Changing a minibinder's interface with FliS

The target is FliS from Gammaproteobacteria, a flagellar export chaperone that binds flagellin. The site is a mostly helical surface in the C-terminal half of the chain, where hydrophobic side chains lie among polar and charged ones.

Target sequence: MRRAIKMYNHMNAQTQLTDASPHKVIQLLMAGAIDRLIKVSAMMENGSGNYHDTLANAIDIILALNSALDMEKGGEISENLNALYDYMQLQLVQANIEKDHKKVDEVVELIKTIKDGWDQISDQV

Starting binder, 66 residues: MSEPKRRAAEARRRLEEVIERLNASPEFRDMADGLKRSLETATDDEAILGGSMAEALLSIVERQAQ

Structure prediction before any mutation:
Amino acid sequence: MRRAIKMYNHMNAQTQLTDASPHKVIQLLMAGAIDRLIKVSAMMENGSGNYHDTLANAIDIILALNSALDMEKGGEISENLNALYDYMQLQLVQANIEKDHKKVDEVVELIKTIKDGWDQISDQV
Amino acid sequence: MSEPKRRAAEARRRLEEVIERLNASPEFRDMADGLKRSLETATDDEAILGGSMAEALLSIVERQAQ
Repeated sequence: MRRAIKMYNHMNAQTQLTDASPHKVIQLLMAGAIDRLIKVSAMMENGSGNYHDTLANAIDIILALNSALDMEKGGEISENLNALYDYMQLQLVQANIEKDHKKVDEVVELIKTIKDGWDQISDQV
Repeated sequence: MSEPKRRAAEARRRLEEVIERLNASPEFRDMADGLKRSLETATDDEAILGGSMAEALLSIVERQAQ
């Protein structure tokens, strides 16, 4: 488990941008957001640790996903994606204000649901 | 039998079902109309992604409704 976490953290999405397809970059961003938010939720629930940098990084990843998906798909599907990502960002801000880890868990599940659909799309190199 | 086309067909059926569920809620009706319009011109990849988005959106609606 600890080795898998370290390997995952070394898979910086920006480090892989030049060597990965747009489809793979988005997969890595979704995984990066999920990993960070799981850590934030645990720290928020336990009342321990300083999760604020990790939360900010996760929010930045969500903003990057919003921008990258707009560039890849266009049209009204992109518009509905924007609204969902805006909801996620608002939920994370509110979770931090209220110290409510359940709102963070909701965002994790939303990203996992979207990633499941993204993983089903053919990878075009 | 093409698996990407089968996945897209399933996603389109799910998206239509979810759109009907969302349209029953006044809060989400405008978004449901937008998704329905998008489905008419969606590529198979867009339909697959749209289906996952619709499932995520439905979970929000159902969580709020209890």

All structures and binding effects described here are predicted by computation, and none has been measured.

In the starting design, helix 3 supplies most of the interface. Binder D45, I48, L49 and S52 meet the target between G117 and I121, binder M53, A56 and I60 continue along the site, and binder R63 forms a salt bridge with target E106. From helix 2, M31, L35 and S38 contact the target between E76 and A83. Each mutant is made from the current lead and compared with it, beginning with this design. Changes always refer to binder residues.

R7L+D45P scores far below the starting design. Binder R7, in helix 1, originally rests against target Q120, and binder D45, early in helix 3, against target I121. The mutant cannot be placed reliably on the target. Leucine shortens the reach of position 7 and proline constrains the backbone, so either could be responsible.

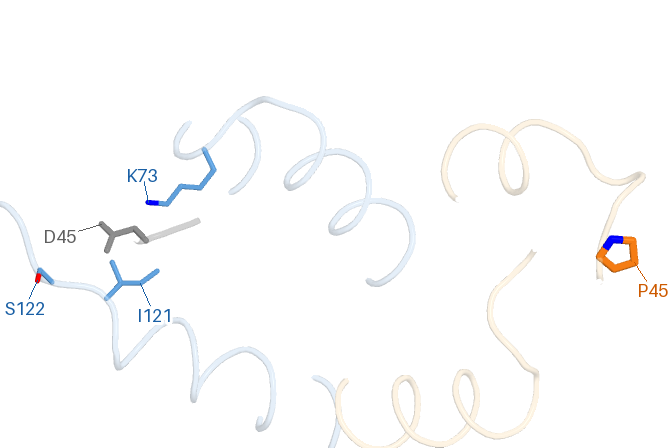
D45P laid onto the earlier design's pose, with the old side chain in gray, the new one in orange and target K73, I121 and S122 in blue. Dashes in these pictures mark polar contacts in a single prediction; the discussion ignores those that don't recur across predictions.

With M53E+A56V, predicted affinity is higher, and this mutant becomes the current lead. Both positions are in the middle of helix 3. Methionine at 53 lies against target N80 and L81, whereas glutamate hydrogen-bonds to target S78 and Y85 and contacts L81, L84 and I114. At 56, alanine meets only target T113, and valine adds L84, L110 and I114. Valine plausibly fills a hydrophobic hollow while glutamate reaches nearby hydroxyl groups, but their contributions cannot be separated here.

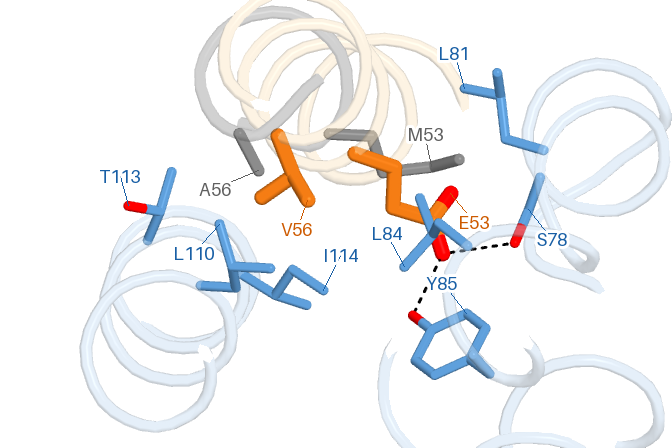
M53E+A56V with target S78, L81, L84, Y85, L110, T113 and I114.

G34L+S59K scores above the current lead, and both changes are carried forward. Position 34, in helix 2, only grazes target N80 as either residue. In helix 3, S59 hardly reaches target L110, while lysine lies against it and hydrogen-bonds to target T113. Binder L57 also gains contact with target L84. Lysine's long carbon chain and polar tip seem suited to this mixed surface, though the leucine may contribute too.

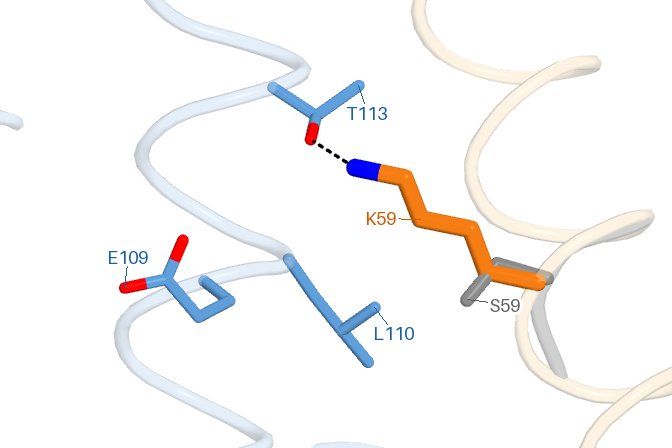
S59K beside target E109, L110 and T113.

E55K alone gives a far lower predicted affinity. Binder E55, in helix 3, only brushes target T113, yet the lysine version has no dependable bound model. So slight a contact does not explain the result. The charge reversal may disturb the binder itself or its electrostatic match to FliS.

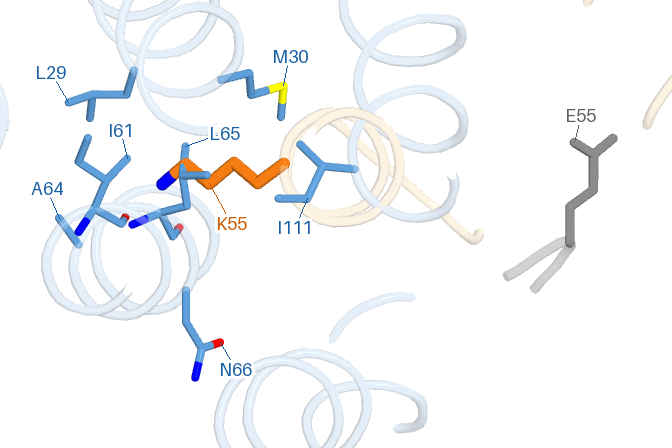
E55K laid onto the earlier pose, with target L29, M30, I61, L65 and I111.

L34S+G50L also scores far below the current lead. Position 34 stays peripheral, moving from target N80 toward E76. In helix 3, G50 skims target I77 and L81, and leucine there presses on I77. Although binder R37 gains a salt bridge with target E76, binder L35 loses target L81 and binder S38 loses its hydrogen bond to target N80. Bulk at 50 may be displacing helix 2.

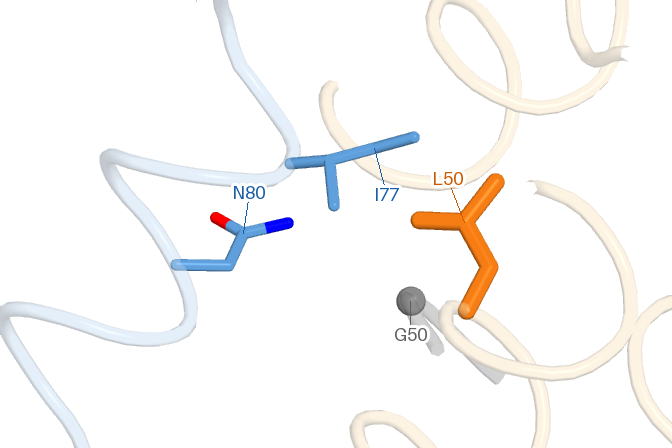
G50L beside target I77 and N80.

For S52T, predicted affinity is much lower. In the current lead, this helix 3 serine sits against target I114 and hydrogen-bonds to the backbone of target G117. Threonine keeps the hydroxyl, but its complex is uncertain. There is probably too little room for a branched side chain so close to the target's backbone.

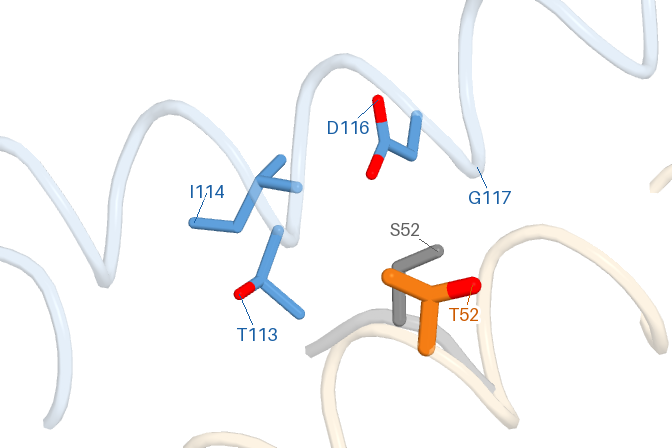
S52T with target T113, I114, D116 and G117.

E46M+L49F scores far below the current lead. Near the start of helix 3, E46 contacts target G75 and binder L49 lies against target W118. No convincing complex emerges after the changes. A rigid ring may fit beside the tryptophan less well than leucine, although losing the charge at 46 could also matter.

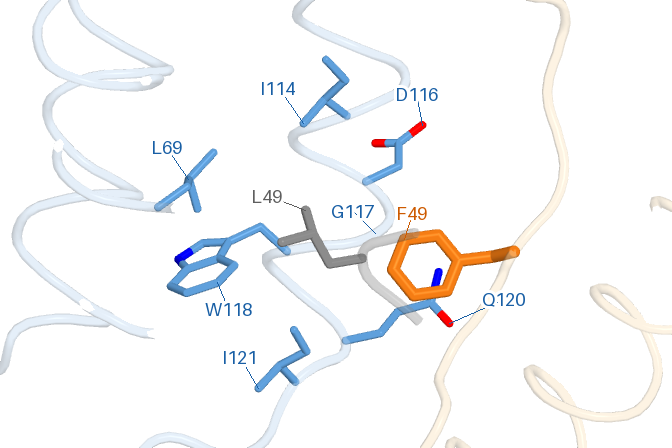
L49F laid onto the earlier pose, with target L69, I114, W118 and I121.

S38G+Q64R has a far lower predicted affinity. In helix 2, S38 hydrogen-bonds to target E76 and N80, whereas glycine just brushes E76. Position 64, at the end of helix 3, grazes target Y87 before and after. Elsewhere, binder E53 loses its hydrogen bond to target S78, and binder R63 comes near the like charge of target K103. The interface appears to shift, and this pair alone cannot show which change is responsible.

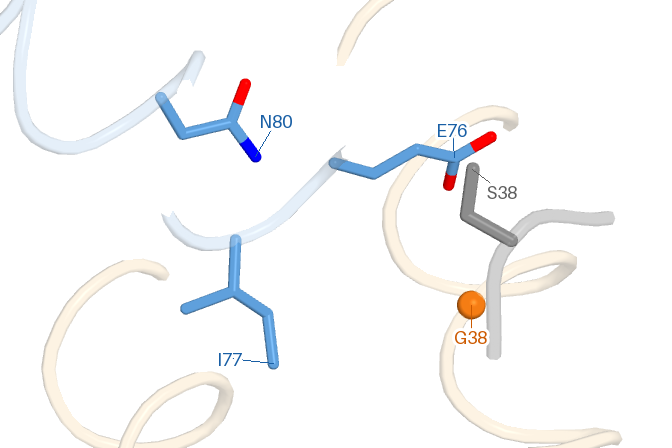
S38G beside target E76, I77 and N80.

G50L+E53Q scores far below the current lead. Leucine at 50 again meets target I77, and binder L35 and S38 lose the same contacts as in the earlier G50L mutant, which supports the idea of crowding. Glutamine at 53 touches target L81 and L84 but lacks glutamate's hydrogen bonds to target S78 and Y85. Both changes may carry a cost.

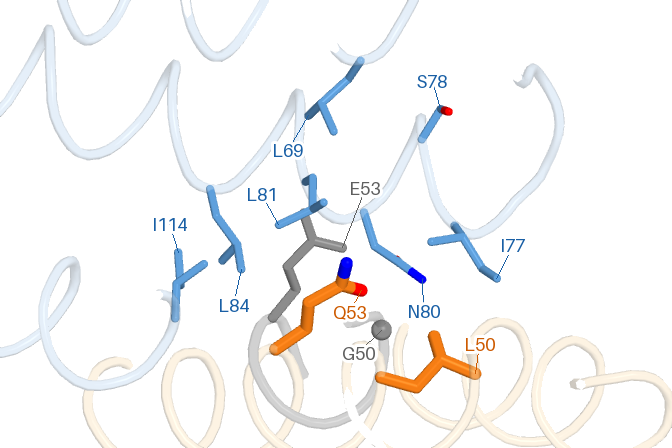
G50L+E53Q with target I77, S78, N80, L81 and L84.

With E46L+E53D, predicted affinity is much lower. The changes replace the glutamate beside target G75 and the one bonded to target S78 and Y85, and the binder's placement becomes unreliable. Aspartate keeps the charge but is one carbon shorter, so it may fall short of those hydroxyls.

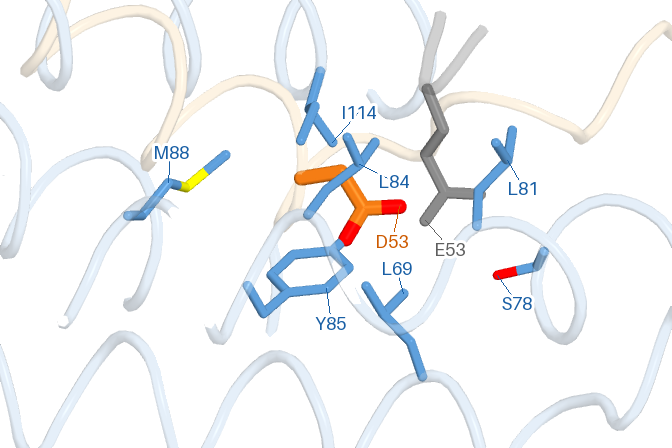
E53D laid onto the earlier pose, with target S78, L81, L84, Y85 and M88.

T41G+L49Y scores far below the current lead. Binder T41, in helix 2, has only a glancing contact with target E76, while binder L49 rests on target W118. As with phenylalanine at 49, no trustworthy complex results. This suggests that aromatic rings fit poorly there, though glycine could also loosen helix 2.

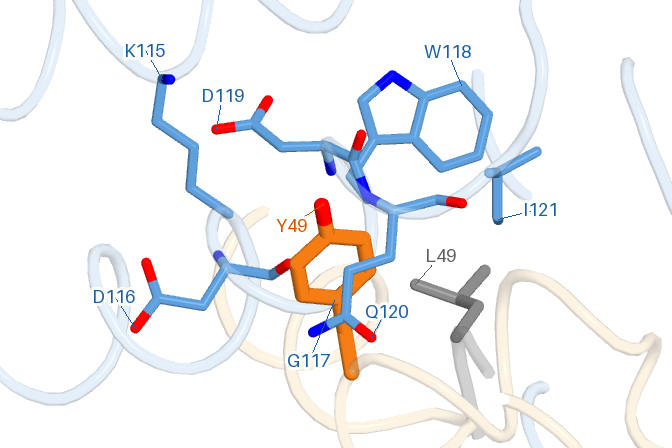
L49Y laid onto the earlier pose, with target G117, W118, Q120 and I121.

S52F+V56W gives a far lower predicted affinity. Binder S52 sits close to target I114 and G117, and binder V56 nestles among target L84, L110, T113 and I114. The mutant has no well-defined binding position, probably because large rings in these snug spaces hold helix 3 away from the target.

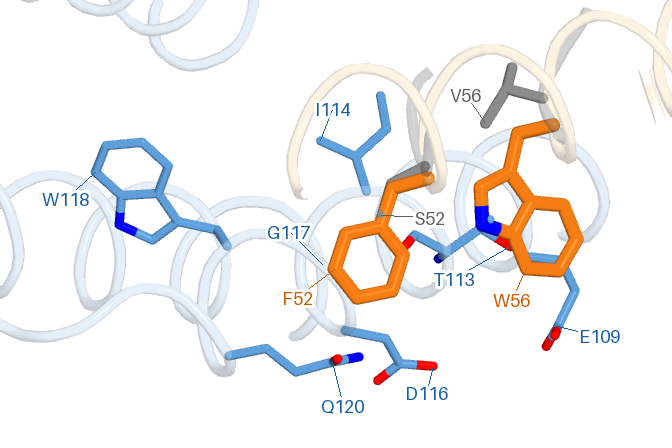
S52F+V56W laid onto the earlier pose, with target T113, I114, G117 and W118.

S38G+E53M scores far below the current lead. Glycine gives up the hydrogen bonds to target E76 and N80. Methionine contacts target S78, L81, L84, Y85 and I114, much the same surface as glutamate, but makes neither of its hydrogen bonds. Filling this space is apparently not enough.

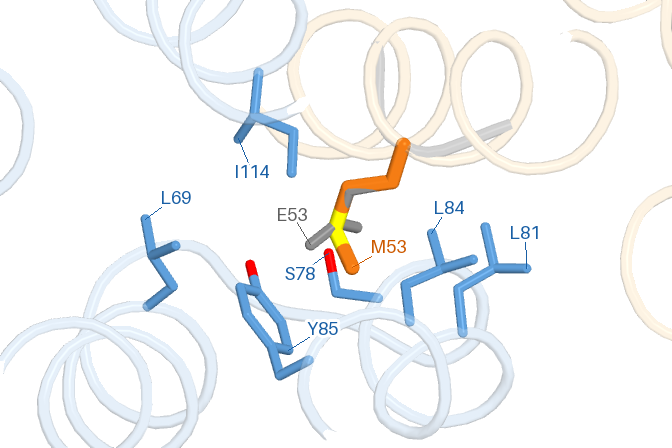
E53M among target S78, L81, L84, Y85 and I114.

For L34H+D45E, predicted affinity is again far lower. Histidine at 34, like leucine, scarcely reaches target N80. The longer acid at 45 keeps its contact with target I121 and adds a salt bridge to target K73. These contacts look favorable and do not account for the drop.

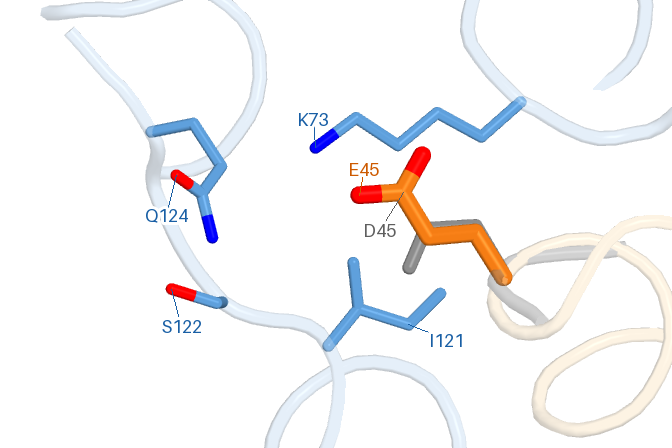
D45E with target K73, I121, S122 and Q124.

D45F+S52T scores far below the current lead. The original side chains meet target I121 and the backbone of target G117, respectively, and the mutant cannot be positioned with confidence. Since S52T has this effect alone, little can be learned about phenylalanine at 45.

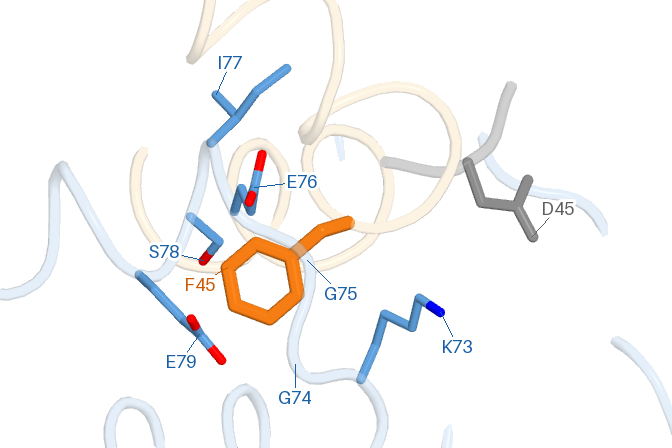
D45F laid onto the earlier pose, with target K73 through E79.

E53D+R63K has a much lower predicted affinity. Both changes preserve charge but shorten a side chain, one bonded to target S78 and Y85, the other paired with target E106. No reliable bound arrangement is found. Reach and geometry seem to matter beyond charge at one or both positions.

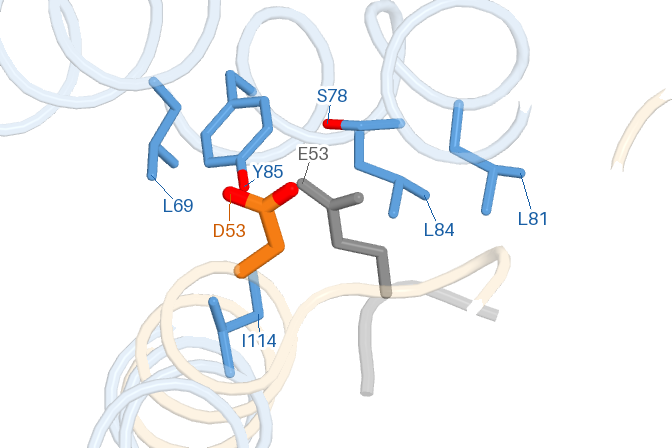
E53D laid onto the earlier pose, with target L69, S78, L81, Y85 and I114.

S38G alone scores above the current lead and replaces it. The serine's hydrogen bonds to target E76 and N80 disappear, leaving faint contact with target E76 and I77. Meanwhile binder M31 gains target L81 and binder L49 gains target K73, so removing the side chain may let the binder settle differently. The earlier losses with S38G therefore seem to come from adding Q64R or E53M in that background.

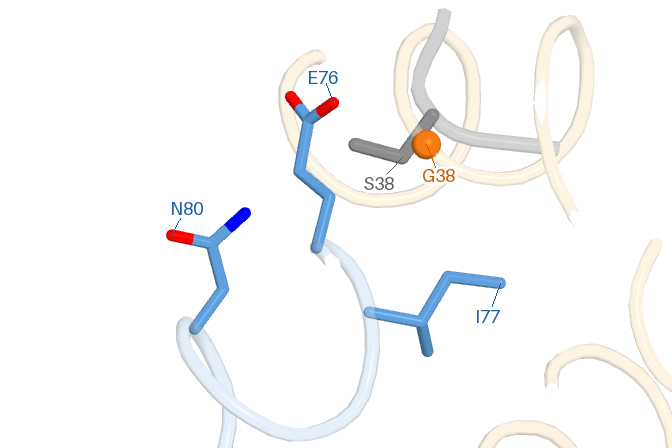
S38G with target E76, I77 and N80.

With M31S+E53W, predicted affinity is far lower. Binder M31, in helix 2, lies on target N80 and L81, and binder E53 still bonds to target S78 and Y85. The mutant's placement is uncertain. Serine probably gives up useful packing, while tryptophan may be too bulky for the glutamate's space.

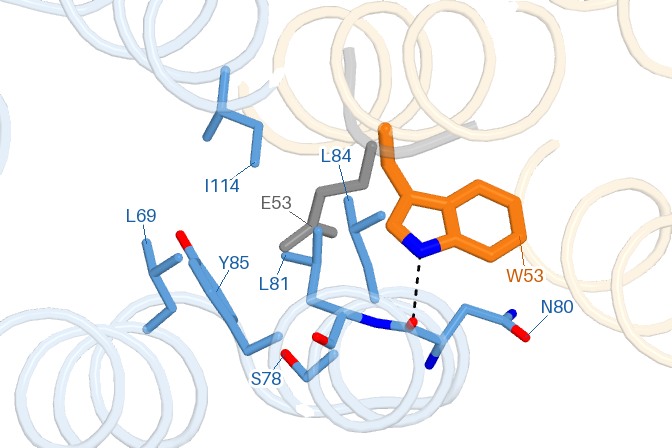
E53W with target S78, N80, L81, L84 and Y85.

F28V+Q64R scores above the current lead, and both changes are kept. Position 28, in helix 2, has no lasting target contact as either residue, and position 64 still only grazes target Y87. Binder M31 trades target L81 for A83 and L84 and gains a backbone hydrogen bond with target N80, while binder R7 leaves target Q120. This mutant differs from the earlier S38G+Q64R only by F28V, so valine makes the difference in that background, perhaps by changing how helix 2 sits within the binder.

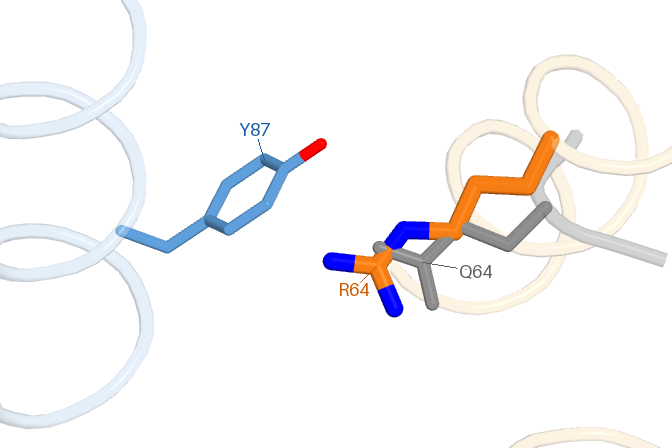
Q64R beside target Y87.

This last mutant is the best design overall, with a predicted affinity far higher than the start and a confidently modelled interface. It carries F28V+G34L+S38G+M53E+A56V+S59K+Q64R.

Final sequence: MSEPKRRAAEARRRLEEVIERLNASPEVRDMADLLKRGLETATDDEAILGGSEAEVLLKIVERRAQ

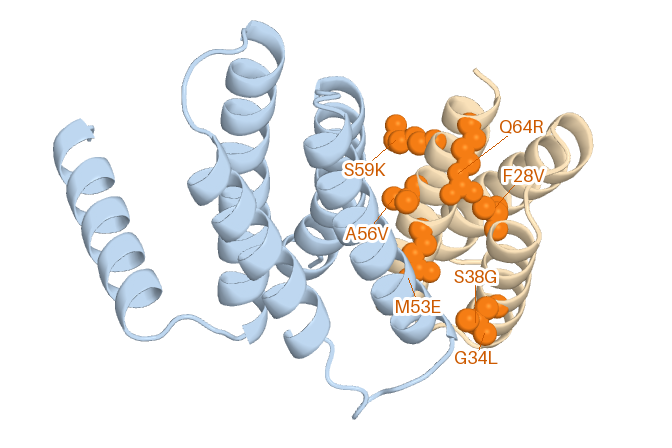
The final complex, with the target in pale blue, the binder in pale orange and side chains that differ from the start as orange spheres.

Against FliS, the predictions favor a binder whose helix 3 fits closely along the site. At its center they favor serine at 52 next to the target backbone, valine at 56 among target L84, L110, T113 and I114, and glutamate at 53, which combines packing with hydrogen bonding. The exact partners can shift: in the final model, binder S52 bonds to the backbone of target T113 and binder E53 to target N80. On either side, aliphatic residues at 48, 49 and 60 cover target I121, W118, Y87 and L110, lysine at 59 lies along target L110 and T113, and arginine at 63 pairs with target E106.

In helix 2, the favored combination is methionine at 31 against target A83 and L84, leucine at 34 against target E76, E79 and N80, glycine at 38, and valine at 28 away from the interface. The clearest things to avoid are threonine at 52, methionine at 53 and lysine at 55. The predictions also disfavor aromatic rings at 49, 52 or 56, leucine at 50, the other replacements tried for E53, and those tried for D45 and E46, although that evidence comes only from paired changes.